# Mutations in a minibinder designed against ATG12

The target is the ubiquitin-like protein ATG12 from Neocallimastigaceae: MSEKIIVRFRAVGDAPLLKSPVFKVDGNKEFSTLINGLKIKLKQCSNLHFYINNSFSPSPDEIINNLYKCFGSGGELQVNYANMPAYG

The starting binder has 77 residues: HNINALGLTEKEVIEKYGEQAIIVARDLQREYRKWKEGRATKESVLSTFDDYWDFANEELRKYMPLLKKYYIEKLNQ

A model of the two together, with the target as the first chain:
């Protein structure tokens, strides 16, 4: 039985807002699943930056349940997303 | 060549099911490869469809059951 984790996405800066930002996901999957899911929902395949709290950007192969255990709060894992700034 | 289970090119998948279908197809190929290498379970491969269902629009949801049928067959070989 897969364990479901409640994930809340939060748009930062000028990143696109979600009408329904809360999702149940399989905690045995990797963080890349959350990245891919958000890209599917936003129809934006590039230039997104993902992080937890103020600055921690998980590796794409980090297990969601481990992230939840370390950073979860109030029964949820909050994942921030922002557009990457261009410097050139 | 065959980015998905239906023998369609990437262009054909995009035309029929939308650009975001490629994300699902590639992730399934990756998870299936992990299963072949003993690093994932059959349940993990098949649950990928559940993972993306709530993110998917109507077009993508037409593609996903077809892809799921293909992977059920592959996993049982």
């Amino acid at each position: 039985m897969s364990e479901k984790i409640i994930v809340r996405f939060r748009a930062v800066g000028d990143a696109p807002l979600l009408k329904s930002p809360v999702f149940k996901v399989d905690g045995n999957k990797e963080f890349s699943t959350l990245i891919n899911g958000l890209k599917i929902k936003l129809k934006q395949c590039s230039n997104l930056h993902f992080y937890i709290n103020n600055s921690f950007s998980p590796s794409p192969d980090e297990i969601i349940n481990n992230l939840y255990k370390c950073f979860g709060s109030g029964g949820e894992l909050q994942v921030n997303y922002a557009n990457m700034p261009a410097y050139g | 060549h065959n980015i998905n289970a239906l023998g369609l090119t990437e262009k054909e998948v995009i035309e029929k099911y939308g650009e975001q279908a490629i994300i699902v197809a590639r992730d399934l190929q990756r998870e299936y490869r992990k299963w072949k290498e003993g690093r994932a379970t059959k349940e993990s491969v098949l649950s990928t469809f559940d993972d993306y269902w709530d993110f998917a629009n109507e077009e993508l949801r037409k593609y996903m059951p077809l892809l799921k049928k293909y992977y059920i067959e592959k996993l049982n070989q």

The site spans a target helix carrying Thr33, Asn36, Gly37, Ile40 and Lys41, strand residues including Phe9, Phe23 and Asp26, and loop residues including Lys29 and Lys43. The binder faces it with helices 2 and 3. Nothing here was made or tested; all structures and binding effects are computed.

## Q20I/D54Q/F55V/A56M

Q20I/D54Q/F55V/A56M sharply lowers predicted affinity relative to the starting design, which is retained. In binder helix 3, Phe55 lies against the target's Phe9, Phe23, Val25, Gly37, Ile40 and Lys41. The smaller valine loses Phe9, Val25 and Gly37, probably underfilling this hydrophobic patch. Binder Ile20 also loses target Lys43, while Gln54 gains a hydrogen bond to the target's Lys24 backbone.

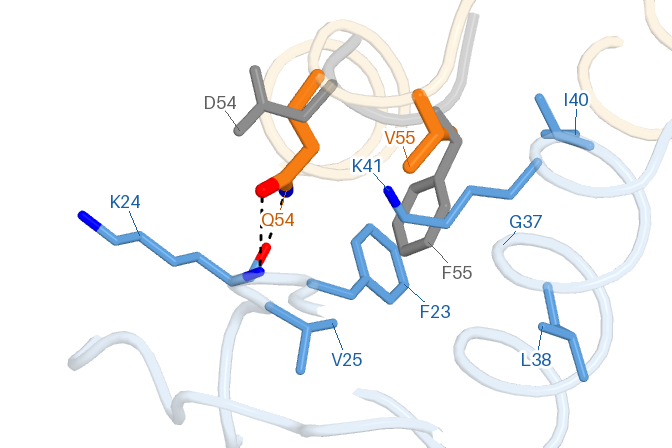
F55V and D54Q near target Phe23, Lys24 and Ile40, with old side chains gray, new ones orange and target residues blue. The close-ups each come from a single predicted structure, whose polar contacts are dashed; the text goes by what most predictions agree on, which may be fewer bonds.

## E43N/L60M

The verdict on E43N/L60M is essentially unchanged predicted binding, so the starting design stays. Binder position 43 only grazes the target's N-terminus with either side chain. Met60, in helix 4, reaches target Ile40 better than leucine does, without evident benefit.

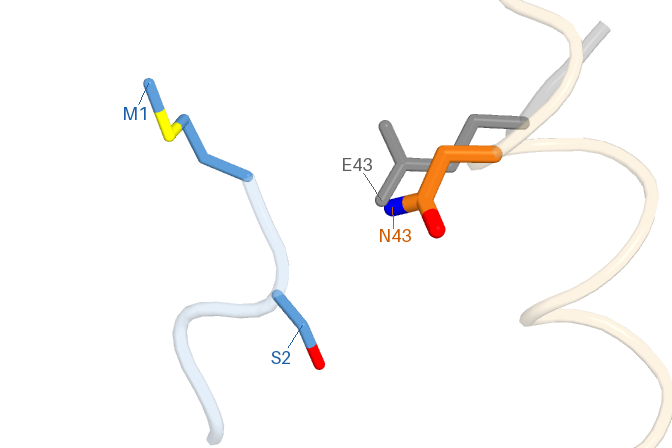
E43N beside target Met1 and Ser2.

## L6G/S44D

With L6G/S44D, the binder is predicted to hold the target more firmly, and this mutant becomes the best design so far. Asp44, in helix 3, keeps serine's backbone hydrogen bond to target Lys29 and adds a bond to Asn28, which may outweigh repulsion from target Asp26. Loop position 6 makes no lasting contact either way.

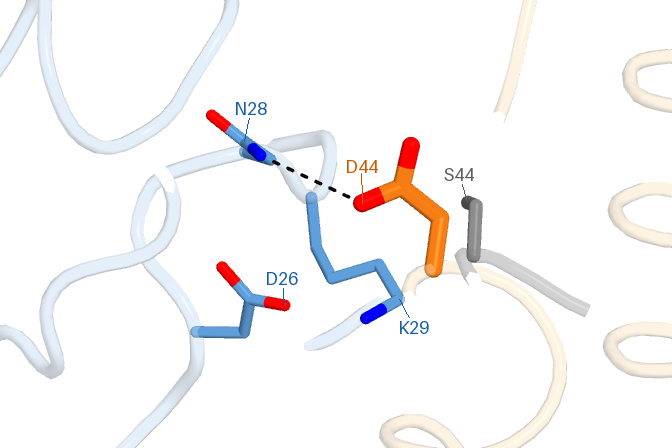
S44D beside target Asp26, Asn28 and Lys29.

## D44E/S47V/D54K/F55K

D44E/S47V/D54K/F55K greatly weakens the modelled interaction and is discarded. No reliable binding geometry emerges, so only the former contacts offer clues. Valine cannot reproduce binder Ser47's hydrogen bonds to target Asp26 and Lys29, and Lys55 would bring charge into the hydrophobic patch.

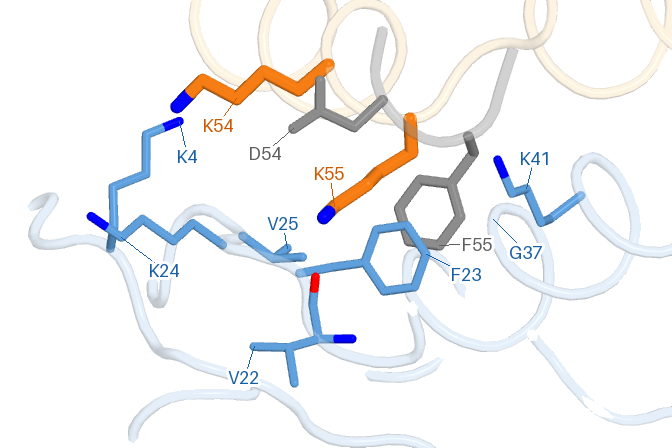
F55K and D54K, overlaid on the earlier design's pose, near target Phe23, Val25 and Lys41.

## D44Y/D51R

The D44Y/D51R mutant is expected to bind far less avidly than the best design so far and is dropped. Its placement is uncertain. Binder Asp51, in helix 3, forms salt bridges with target Lys4 and Lys29, which arginine would likely repel. Tyr44 may also disturb the bond to target Asn28.

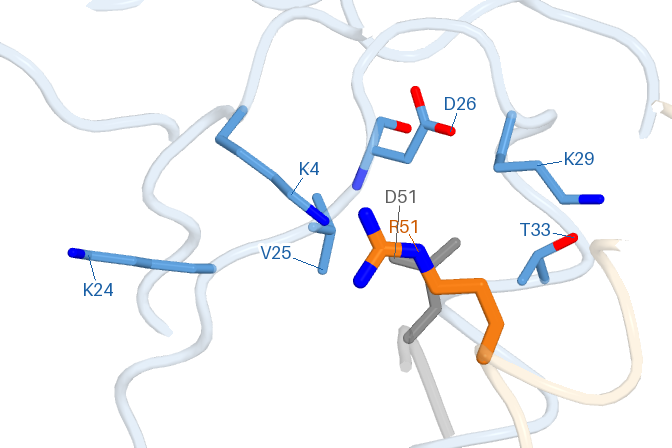
D51R near target Lys4, Asp26 and Lys29.

## I23V/N57F

I23V/N57F decreases predicted affinity and is not kept. Val23, in helix 2, still touches target Asn36 and Ile40, and Phe57 adds loop packing against target Ile40 and Lys43. However, binder Phe55 loses Ile40 and binder Tyr52 loses Thr33, suggesting that the new packing disturbs the old.

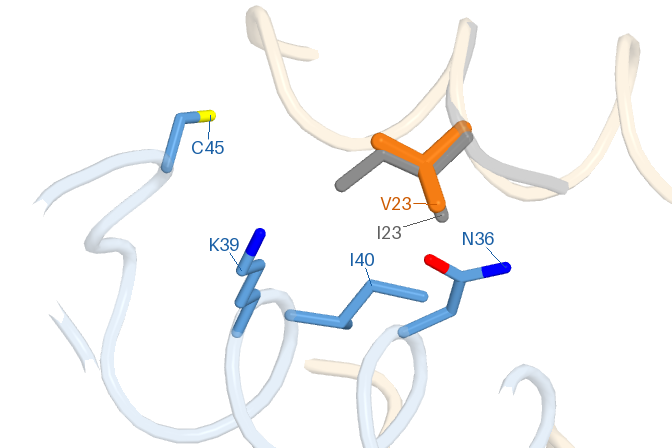
I23V near target Asn36, Lys39 and Ile40.

## I23V/F55H

For I23V/F55H, the prediction is greatly reduced binding, with no dependable pose, and it is set aside. Histidine keeps a ring at binder position 55 but is smaller and more polar, probably a poor match for target Phe9 and Phe23. The shorter Val23 may contribute.

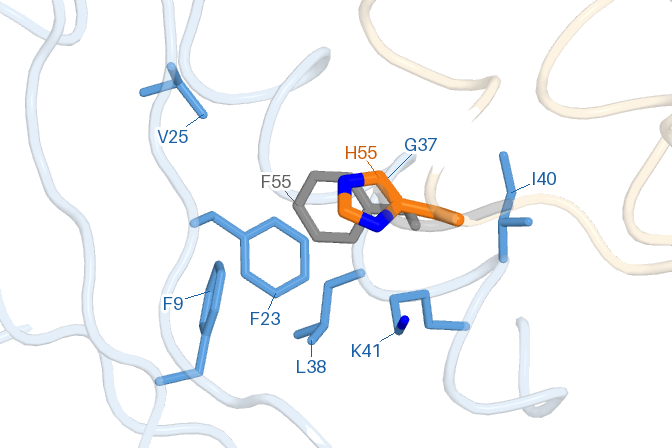
F55H near target Phe9, Phe23 and Ile40.

## V24A/L60Y

With V24A/L60Y, the modelled binder grips far less firmly and finds no convincing position, so neither mutation is kept. Binder Val24 and Leu60 only brush target Ile40, so contacts explain little. The size changes might disrupt packing between binder helices 2 and 4.

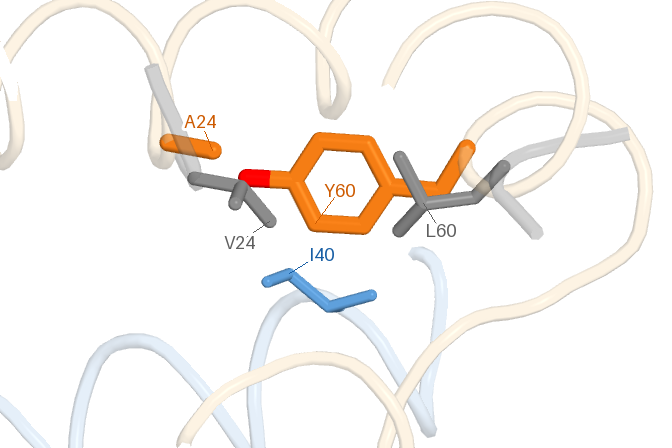
L60Y and V24A near target Ile40.

## Q20E/D27E

Q20E/D27E strengthens the predicted interaction and becomes the best design so far. In helix 2, Glu20 keeps glutamine's packing on target Ile40 and Lys43 while placing negative charge near that lysine. Glu27, longer than aspartate, now touches and hydrogen-bonds to target Asn36. Either could help, despite binder Arg30 losing its bond to target Ser32.

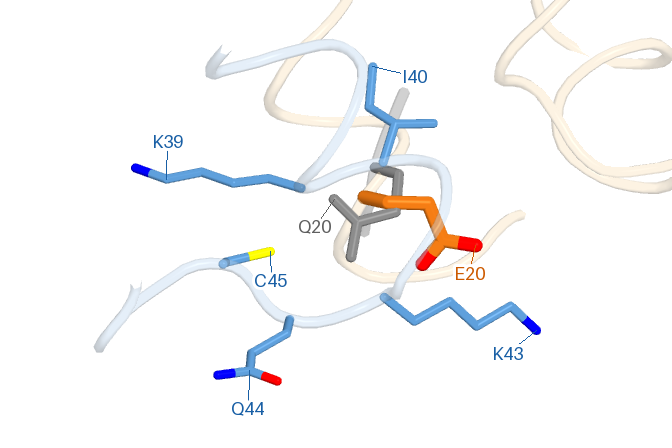
Q20E near target Lys39, Ile40 and Lys43.

## A25V/E31M/S47D/N57D

The A25V/E31M/S47D/N57D mutant is predicted to bind more avidly than the best design so far and replaces it. Binder Asn57 scarcely reaches target Lys43, whereas Asp57 forms a salt bridge with it, as binder Glu20 now does. This pairing plausibly contributes to the gain. Binder Asp47 gives up serine's hydrogen bond to target Lys29, and positions 25 and 31 make no stable contact.

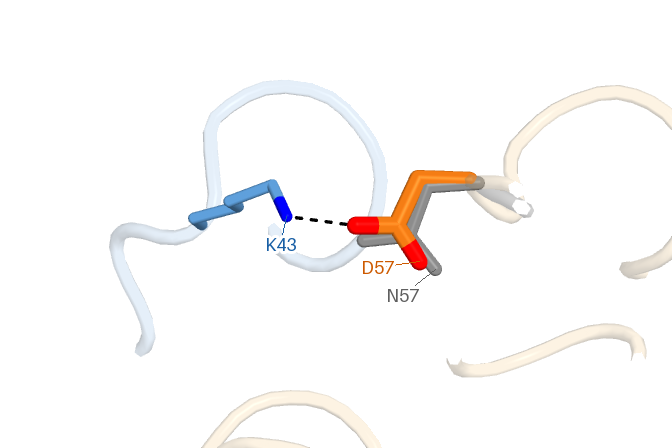
N57D beside target Lys43.

## I23L/K34Q/Y52L/D54K

I23L/K34Q/Y52L/D54K lowers computed affinity and is rejected. Binder Tyr52, in helix 3, lies along target Thr33, Asn36, Gly37 and Ile40 and hydrogen-bonds to Asn36. Leucine, lacking the ring and hydroxyl, keeps only Thr33 and Ile40. Binder Leu23 also loses Asn36. New contacts from binder Gln34 to target Glu30 and binder Lys54 to target Phe23 apparently do not compensate.

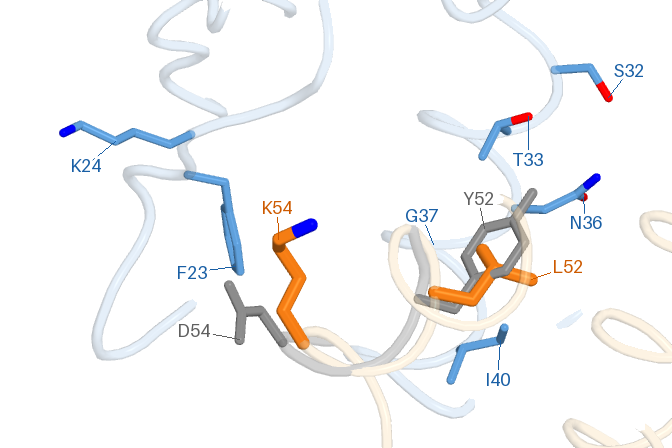
Y52L and D54K near target Phe23, Thr33, Asn36 and Ile40.

## E20H/E27T

The result for E20H/E27T is about the same predicted binding, and the glutamates stay. Binder His20 packs against target Ile40 and Lys43 without a salt bridge, and Thr27 loses the hydrogen bond to target Asn36. Neither polar interaction therefore seems essential.

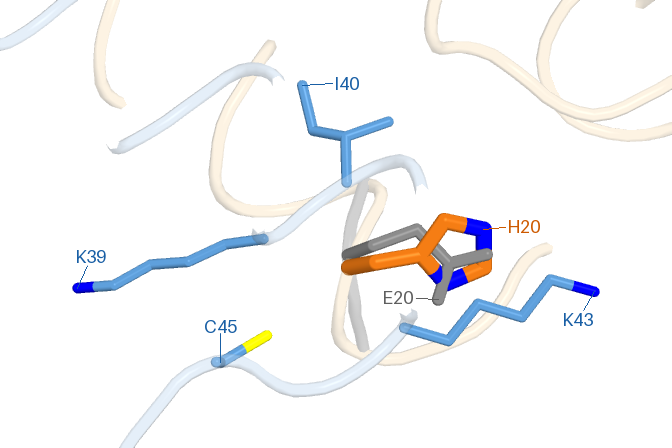
E20H near target Ile40 and Lys43.

## V24E/R30L/Y52P/D54R

With V24E/R30L/Y52P/D54R, the binder is expected to hold far less firmly, and the mutant is discarded. No credible complex is predicted. Proline removes binder Tyr52's contacts with the target helix and may kink helix 3. The other replaced residues have only marginal target contact.

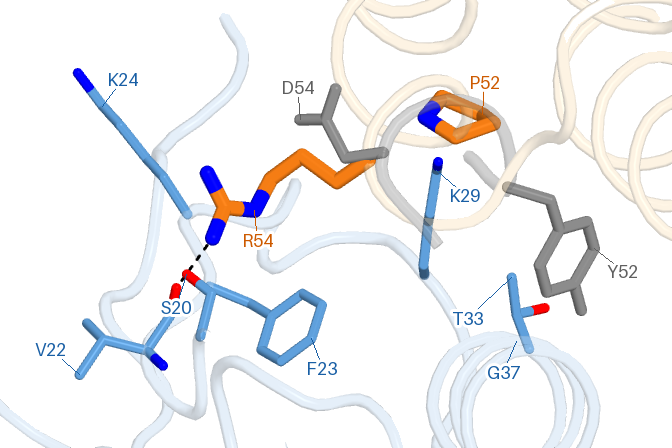
Y52P and D54R near target Phe23, Thr33 and Gly37.

## E20G/L66V

E20G/L66V weakens the predicted interaction and is dropped. Glycine at binder position 20 loses target Lys43 and most contact with Ile40, and may loosen helix 2. Since histidine is tolerated, lost bulk seems more important than lost charge. Position 66, in helix 4, has no persistent target contact.

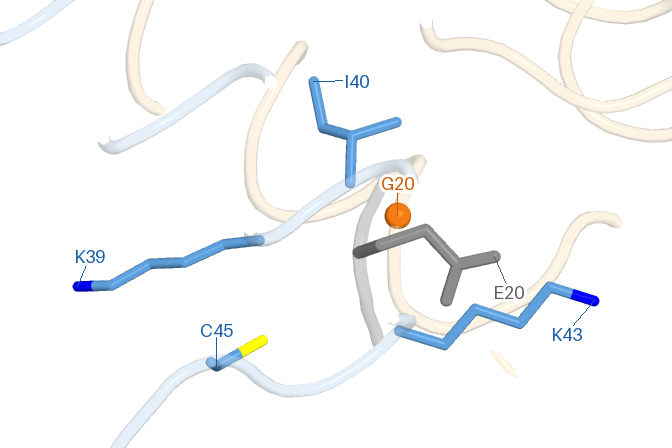
E20G near target Ile40 and Lys43.

## E20D/E27K

The E20D/E27K mutant is predicted to bind less avidly than the best design so far and is not kept. Binder Asp20 preserves the packing and the salt bridge to target Lys43, while Lys27 loses target Asn36. Threonine also gives up that hydrogen bond without evident cost, so lysine's charge or aspartate's shorter reach may matter instead.

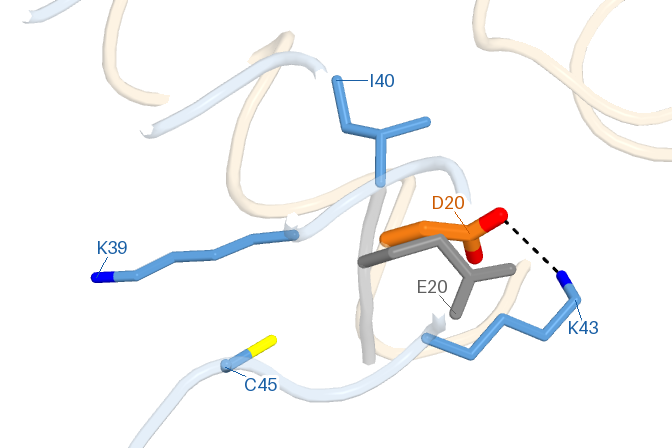
E20D near target Ile40 and Lys43.

## K34Q/L60E

K34Q/L60E decreases predicted affinity substantially and is rejected. Binder Glu60 touches target Ile40 and forms a salt bridge with Lys43, but binder Glu20 loses those same interactions. The acids may compete, or replacing leucine may unsettle the binder's core. Binder Gln34 loses only a faint contact with target Glu30.

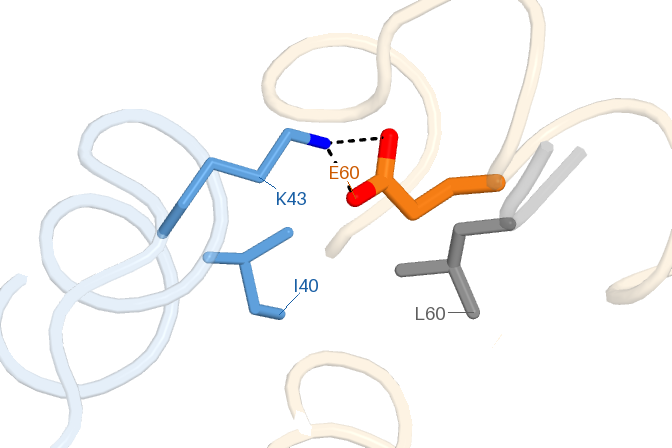
L60E near target Ile40 and Lys43.

## E19K/F55Q

The verdict on E19K/F55Q is much weaker predicted binding, and it is set aside. Binder Gln55 keeps target Gly37, Ile40 and Lys41 but loses Phe9 and Phe23, again pointing to aromatic packing. Lys19, in helix 2, still touches target Cys45, although neighbouring Glu20 loses target Lys43.

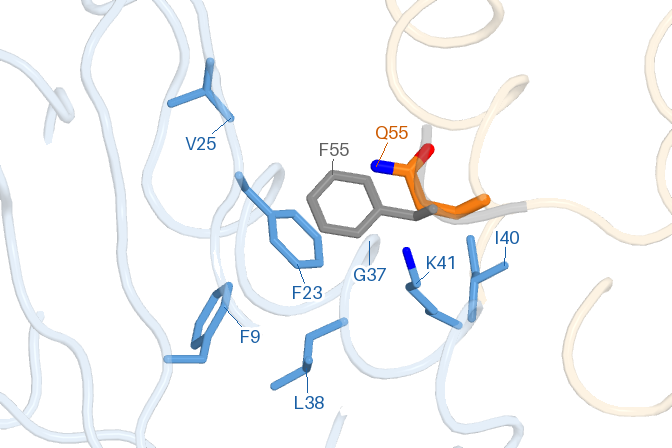
F55Q near target Phe9, Phe23 and Ile40.

## A56S/L60D

With A56S/L60D, the binder is predicted to hold much less firmly, and neither mutation is kept. Loop position 56 just grazes target Ile40 either way. Binder Asp60 pairs with target Lys43, but binder Glu20 and Phe55 both lose Ile40. As with glutamate, an acid here appears to disturb nearby packing.

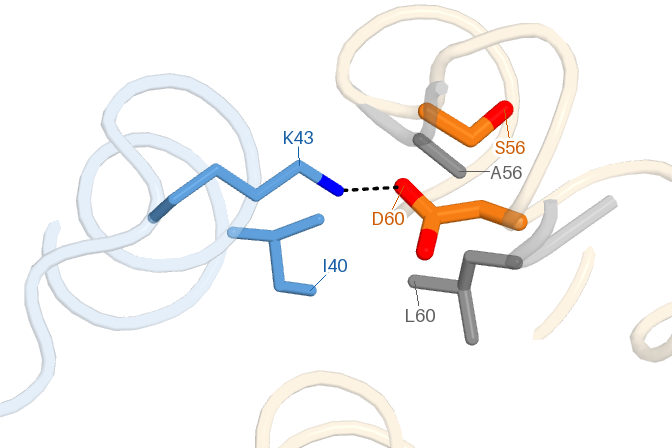
L60D and A56S near target Ile40 and Lys43.

## The resulting design

The best design overall carries L6G/Q20E/A25V/D27E/E31M/S44D/S47D/N57D. It has a confidently modelled interface and is predicted to bind far better than the starting design.

Its sequence is: HNINAGGLTEKEVIEKYGEEAIIVVRELQRMYRKWKEGRATKEDVLDTFDDYWDFADEELRKYMPLLKKYYIEKLNQ

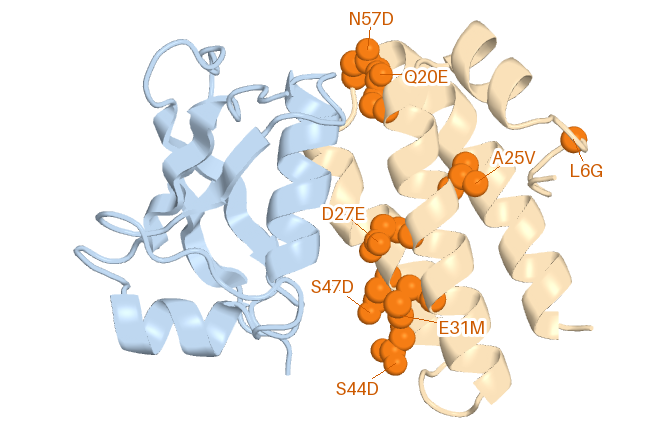
The final complex, with the target pale blue, the binder pale orange and side chains that differ from the start as orange spheres.

## What this target wants from a binder

The predictions favor an aromatic centre on the binder: Phe55 against target Phe9, Phe23 and Ile40, and Tyr52 along the target helix, hydrogen-bonded to Asn36. Binder Ile23 extends the packing around Ile40, and position 20 appears to need enough bulk to reach both Ile40 and Lys43, as glutamate or histidine does.

Around this centre, the models favor binder Asp51 facing target Lys29, and Asp57 and Glu20 facing target Lys43. Binder Asp44 and Glu27 also arrive with predicted gains, though the bond from Glu27 appears dispensable.

The predictions disfavor smaller or polar residues at binder position 55, leucine or proline at 52, arginine at 51, glycine at 20 and lysine at 27. Position 60 suits leucine or methionine rather than tyrosine or an acid, even one that gains a salt bridge. Every mutant combines several mutations, so these preferences remain inferences.